The target, a DUF2288 domain-containing protein from Bacteriovoracales, poses a mixed chemical problem: acidic and basic side chains lie close to exposed hydrophobic ones, so a binder must cover nonpolar surface without burying unpaired charges. All structures and effects described here are computed, and none is measured.

Target sequence: MSKELKDKLKEEIDQASWAMLEDHYKRGAVFLVNKVELEDVGVALATDDTQKVKLWLDNEELVKVDEPHQKEWEKTANEKNFKFLIIQPYVLIQLLN

The starting antibody Fv: VH: QVQLQQSGPELVKPGVSVKISCKASGYTFTFYRMYWVKQRPGQGLEWIGWIRPRDGATKYNEKFKGKATLTADTSSSTASMQLSSLTSEDSAVYFCARSIIFNFDYWGQGTSVTVSS VL: DIVLTQSPASLAVSLGQRATISCRASESVNDDGVDVMNWYQQKPGQPPKLLIYRASNLESGIPARFSGSGSRTDFTLTINPVEADDVATYYCQQSLDGSATFGSGTKLEIK

Structure prediction before any mutation:
Amino acid sequence: MSKELKDKLKEEIDQASWAMLEDHYKRGAVFLVNKVELEDVGVALATDDTQKVKLWLDNEELVKVDEPHQKEWEKTANEKNFKFLIIQPYVLIQLLN
Amino acid sequence: QVQLQQSGPELVKPGVSVKISCKASGYTFTFYRMYWVKQRPGQGLEWIGWIRPRDGATKYNEKFKGKATLTADTSSSTASMQLSSLTSEDSAVYFCARSIIFNFDYWGQGTSVTVSS
Amino acid sequence: DIVLTQSPASLAVSLGQRATISCRASESVNDDGVDVMNWYQQKPGQPPKLLIYRASNLESGIPARFSGSGSRTDFTLTINPVEADDVATYYCQQSLDGSATFGSGTKLEIK
């Protein structure tokens, strides 16, 4: 029985430290997801739902990770502070509670 | 830079087992599944199975259940495949390939297995 | 089991011309709006190299003269213009539900 794409992506979500994400940051691929479910952003990217992605970029629910984030997260680089989902070419991250 | 370094060629007798290794470097080993793919001389590609290193989960192509066993060692960033009860039909090049859900973006150089007649 | 049928099995194209390679799936490879079809190039003695993912997305570092199109069951890889470096065998591949099947391959030659 086939699972929905959202459920398949949810199964791929795992935890990561900043140190594990650093190479993806260097290539500009890391995006922070604030309050929206990580797998919902994953589905929108995989299906090319440009309306949802634009909305989230405009309201800062989806934010490209940049130097201020990197400087802050380096302070705890080896702590697993994130959950992540890879949707090529992007890596989506979300802070753990 | 991402690299998948496979173990060297194997020349073996029928009926024995062989273990092929694939050492990953240049990325976080636990982020990606590792697929294994068979290619017989002059022929196409056939997936064998995959392993998810973070928890050891596996899935096998039905044709290779009982033939192939996949393992991963996160401490050495190495995925391995054991092929059992080898026959001449197992003579092939075997690739490891990094994947997430949909595709294989990096491949090992291949390991040639030749089962002597 | 999804069967991928590539056509043609081999093809000879002049430098500077267009090459078109077809891949037909025995059933849809669309997963909730995503066509899970990929294309690889393989040169003799080398592993496959990813060209196109999710039907039409160009992999980083691959020249723009490679493109992919199609949906559901019918997919096309286009190389335009063909260059000498493109002599290789090309494979389509689907990844629906974590399984991975490959087409039989298309050998491209320069005439």

Numbering runs sequentially along each chain. Binder residues are labelled heavy or light, and unlabelled residues belong to the target.

At the start, heavy Phe31 covers a hydrophobic patch around Met20 and Ile86. Heavy Arg33, Arg52 and Arg54 face the acidic Glu12 and Asp14, light Asp31 and Asp97 pair with Lys8, and both chains meet Gln88.

## Variant 1: light Asn57

Light Asn57 to His is predicted to make a better binder than the starting design. This CDR-L2 position, previously without a stable contact, now hydrogen-bonds to Asp48 in a target loop. The imidazole probably reaches a carboxylate that the shorter amide cannot. The mutation is carried forward.

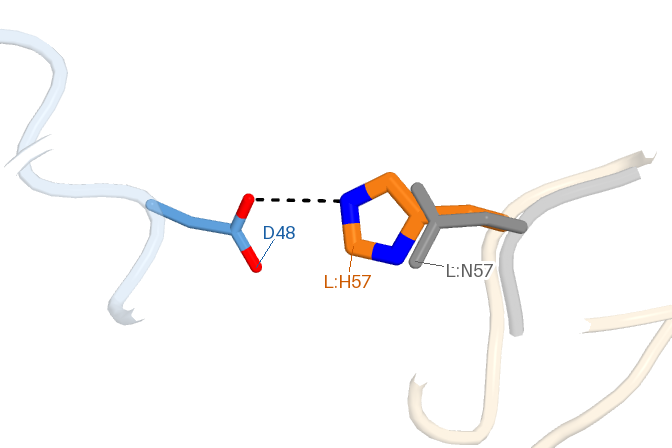
Light Asn57 to His near Asp48, with the old side chain gray, the new one orange and the target blue. Only one of the repeated predictions is pictured each time, with dashes for its possible hydrogen bonds; the discussion ignores those that don't recur across predictions.

## Variant 2: heavy Thr28 and Ile100

After heavy Thr28 to Val and heavy Ile100 to Asn, predicted affinity improves greatly. In CDR-H1, valine keeps threonine's packing against Met20 but gives up its backbone hydrogen bond. In CDR-H3, asparagine trades contact with Ile86 for packing and a hydrogen bond with Gln88. Heavy Arg54 and light Arg54 also gain bonds to the backbones of Glu12 and Ala46, respectively, suggesting that the interface settles more closely. Neither mutation can be credited alone, and both are kept.

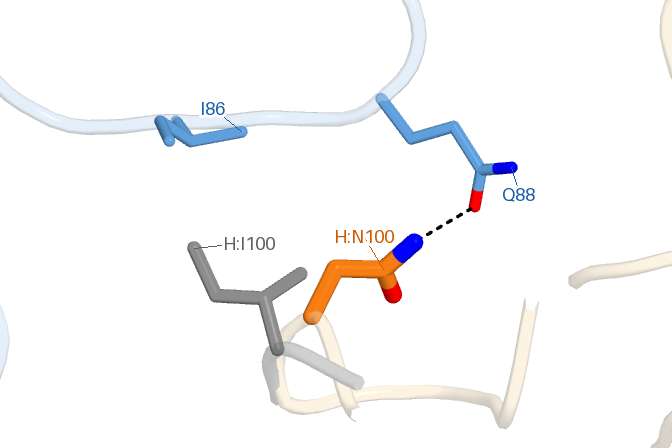
Heavy Ile100 to Asn, with Ile86 and Gln88.

## Variant 3: heavy Phe31 and light Gly33

Benchmarked against the best design so far, heavy Phe31 to Val with light Gly33 to Asn falls far behind in predicted binding. No reliable complex emerges, so new contacts are unknown. Heavy Phe31 spans Ala16, Met20, Leu21, His24, Phe84 and Ile86, a surface probably too broad for valine. Light Gly33 only grazes Thr47, but a side chain there might crowd CDR-L1. Either mutation could be responsible, and both are discarded.

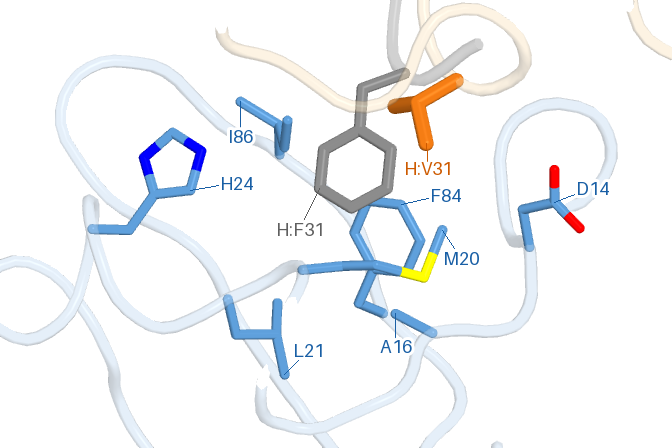
Heavy Phe31 to Val among target residues including Met20, Leu21, Phe84 and Ile86.

## Variant 4: heavy Tyr32 and light Asp97

Once heavy Tyr32 to Ile and light Asp97 to Gln are made, the binder is expected to grip much more loosely, and its placement becomes uncertain. The pair removes an aromatic ring from beside Ile86 and the CDR-L3 charge that forms a salt bridge with Lys8. Both losses plausibly matter, though their shares are unresolved. Neither mutation is retained.

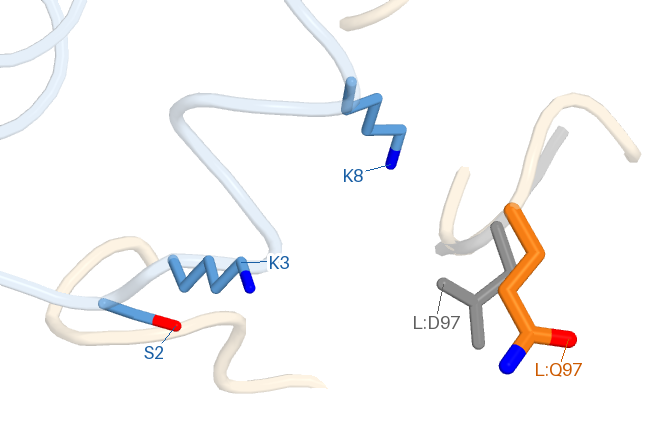
Light Asp97 to Gln, with Ser2, Lys3 and Lys8.

## Variant 5: light Glu59

Between light Glu59 to Gln and the best design so far, neither is clearly the better predicted binder. Both side chains hydrogen-bond to Gln88 from CDR-L2. Because that partner is neutral, an amide apparently serves as well as a carboxylate. Glutamate stays.

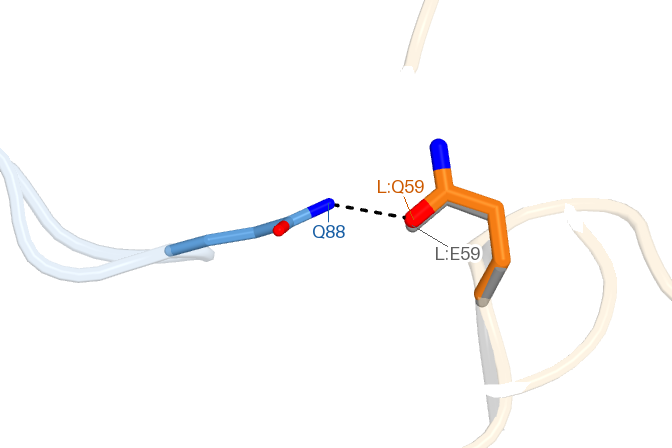
Light Glu59 to Gln beside Gln88.

## Variant 6: heavy Asn103 and light Asp31

With heavy Asn103 to Gly and light Asp31 to Ser, computed affinity drops sharply. The model cannot settle on a bound arrangement. Heavy Asn103 normally hydrogen-bonds to Gln88, while light Asp31 lies against Leu5 and pairs with Lys8. Weakening two separate anchors at once may explain the size of the loss. The pair is rejected.

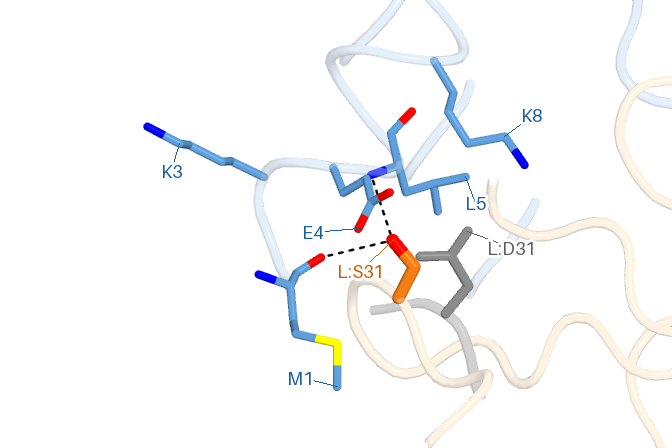
Light Asp31 to Ser, with target residues including Glu4, Leu5 and Lys8.

## Variant 7: light Gly98

Light Gly98 to Phe surpasses the best design so far in predicted binding. Glycine makes no lasting contact from CDR-L3, whereas the ring rests against Glu12. It probably fills vacant space along that helix, where even charged residues offer nonpolar methylene groups. This variant becomes the best design so far.

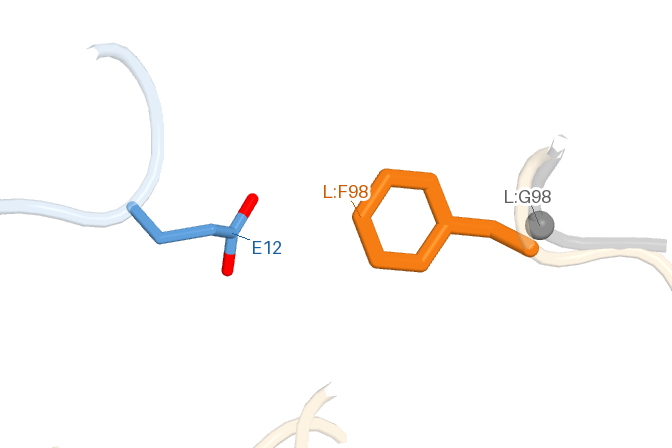
Light Gly98 to Phe beside Glu12.

## Variant 8: light Asp31

Once light Asp31 to Thr is made, the modelled grip loosens. Threonine loses the salt bridge to Lys8 and only brushes Leu5, and a new contact between light Asp97 and Ser2 does not compensate. Together with the serine-containing variant, this suggests that a hydroxyl cannot replace the negative charge. Aspartate is retained.

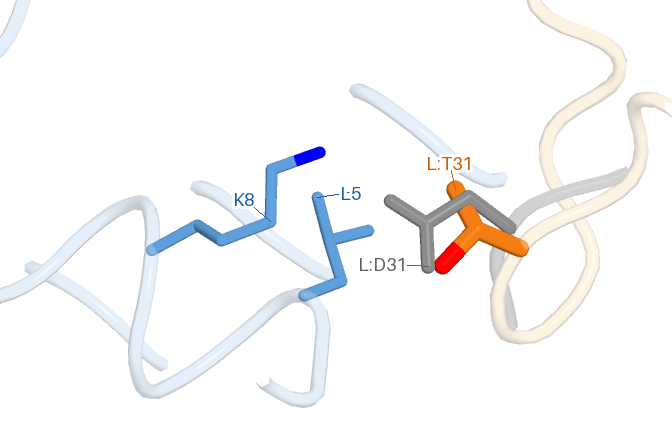
Light Asp31 to Thr, with Leu5 and Lys8.

## Variant 9: light Tyr53

Of light Tyr53 to Gly and the best design so far, the latter is the better predicted binder. This framework tyrosine lies against Gln88, which glycine cannot reach. Heavy Asn100, heavy Asn103 and light Arg54 also lose their hydrogen bonds to Gln88, so the ring probably holds that residue in position for its other partners. Tyrosine stays.

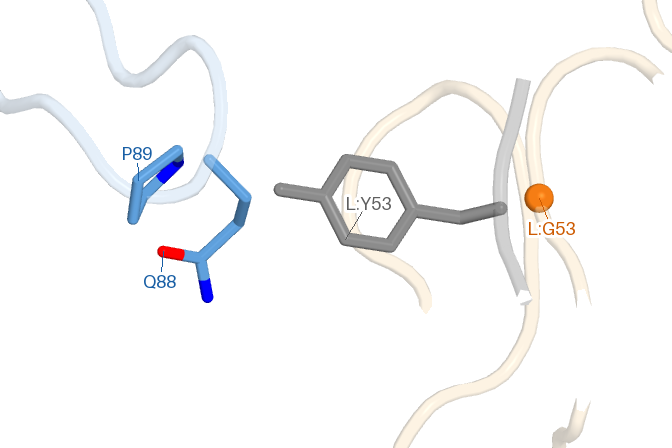
Light Tyr53 to Gly, with Gln88 and Pro89.

## Variant 10: light Arg54

Predicted affinity after light Arg54 to Ser is reduced. From CDR-L2, arginine hydrogen-bonds to the backbones of Ala46 and Gln88 and forms a salt bridge with Asp48. Serine keeps none of these contacts, presumably lacking the reach, multiple donors and charge. It is not adopted.

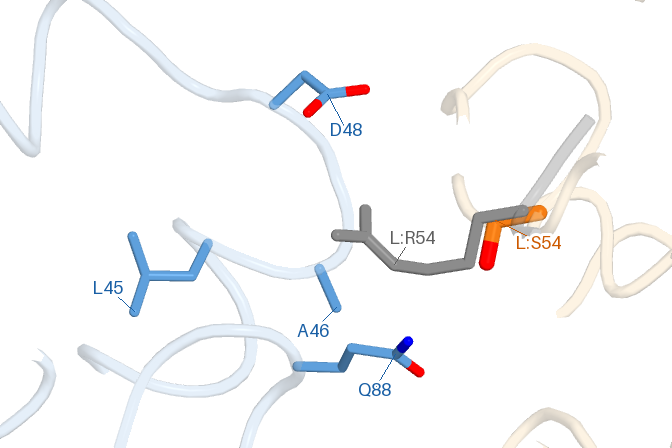
Light Arg54 to Ser, with Ala46, Asp48 and Gln88.

## Variant 11: light Arg54

Against the best design so far, light Arg54 to Glu fares far worse in predicted binding. No dependable docking results. Glutamate cannot donate hydrogen bonds to backbone carbonyls and would bring negative charge near Asp48. Repulsion added to lost bonds would explain a heavier penalty than serine incurs. Arginine remains.

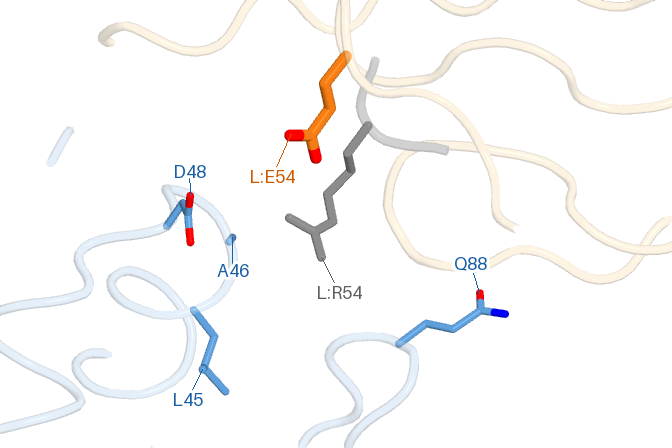
Light Arg54 to Glu, with Ala46, Asp48 and Gln88.

## Variant 12: heavy Arg54

With heavy Arg54 to Gly, the binder is expected to hold the target more loosely. This CDR-H2 arginine bonds to the backbones of Glu11 and Glu12, and both packs and forms a salt bridge with Asp14. Glycine leaves that acidic stretch without a steady partner here, which likely accounts for the decline. The mutation is dropped.

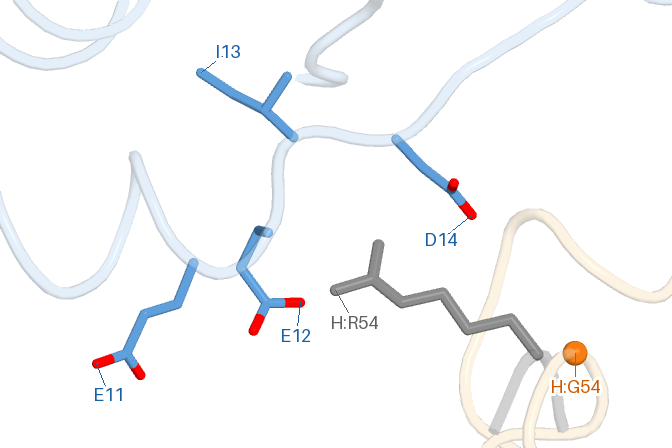
Heavy Arg54 to Gly, with Glu11, Glu12 and Asp14.

## Variant 13: light Tyr53 and Asp97

Light Tyr53 to Phe with light Asp97 to Ser makes a weaker predicted binder than the best design so far. Phenylalanine preserves the packing against Gln88, while serine reduces the Lys8 salt bridge to a glancing contact. The lost charge is the likelier cause, although a role for the tyrosine hydroxyl cannot be excluded. Neither is carried forward.

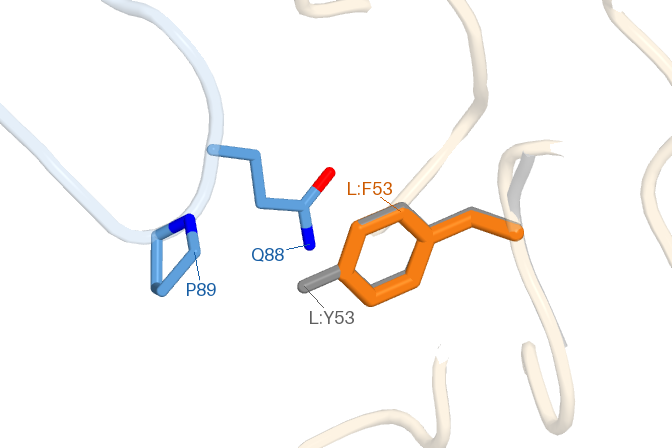
Light Tyr53 to Phe, with Gln88 and Pro89.

## Variant 14: heavy Asn100

Computed affinity after heavy Asn100 to Ala is essentially unchanged. Alanine gives up the hydrogen bond and packing with Gln88 and touches Ile86 instead. That bond therefore seems dispensable, and is unlikely by itself to explain the gain in variant 2. Asparagine stays.

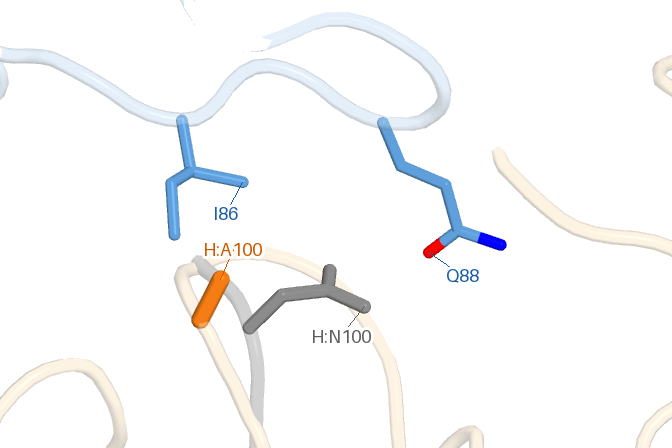
Heavy Asn100 to Ala, with Ile86 and Gln88.

## Variant 15: heavy Ser99 and Phe104

Heavy Ser99 to Gly with heavy Phe104 to Met outperforms the best design so far in predicted binding. Neither CDR-H3 position steadily touches the target, before or after. Light Phe98 gains contact with Lys8, while heavy Asn100 stops packing against Gln88, heavy Ile101 leaves Leu9, and light Arg54 loses its Asp48 salt bridge. These contacts do not explain the improvement, which may reflect a shift in loop shape. Both mutations are kept.

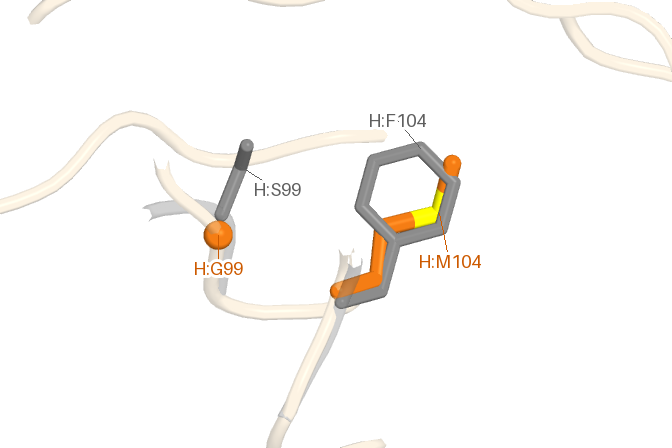
Heavy Ser99 to Gly and heavy Phe104 to Met, with no target residue close enough to be drawn.

## The resulting design

The best design overall is variant 15: VH: QVQLQQSGPELVKPGVSVKISCKASGYVFTFYRMYWVKQRPGQGLEWIGWIRPRDGATKYNEKFKGKATLTADTSSSTASMQLSSLTSEDSAVYFCARGNIFNMDYWGQGTSVTVSS VL: DIVLTQSPASLAVSLGQRATISCRASESVNDDGVDVMNWYQQKPGQPPKLLIYRASHLESGIPARFSGSGSRTDFTLTINPVEADDVATYYCQQSLDFSATFGSGTKLEIK

It carries heavy Val28, Gly99, Asn100 and Met104, with light His57 and Phe98. Its interface is modelled with confidence, and its predicted binding is far better than that of the starting design.

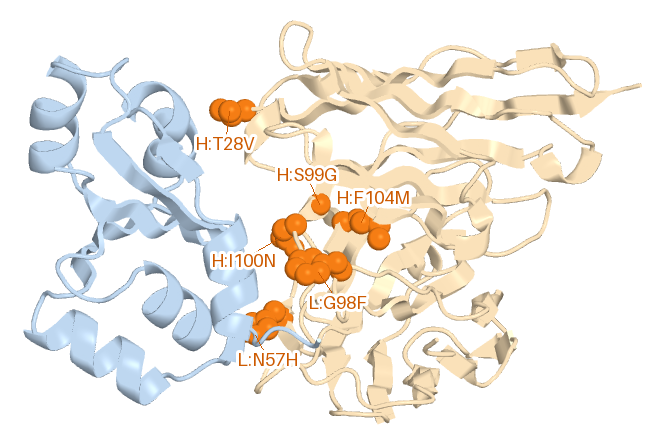
The whole final complex, with the target pale blue, the binder pale orange and side chains that differ from the start as orange spheres.

## What the target wants

The predictions favor long, positively charged hydrogen-bond donors at heavy 54 and light 54, facing target backbone near acidic residues, and a carboxylate at light 31 for Lys8. They favor an aromatic ring at light 53 to support Gln88, phenylalanine at light 98 against the helix bearing Lys8 and Glu12, and histidine at light 57 for Asp48.

Evidence from paired mutations also supports keeping heavy Phe31 and Tyr32 on the hydrophobic patch, heavy Asn103 at Gln88 and light Asp97 at Lys8. Heavy Arg33 and Arg52 pair with Glu12 but are untested. Light 59 tolerates glutamate or glutamine, and heavy 100 asparagine or alanine.

The predictions disfavor neutralizing the partners of Lys8, truncating either Arg54 or light Tyr53, and especially placing an acid at light 54, near Asp48.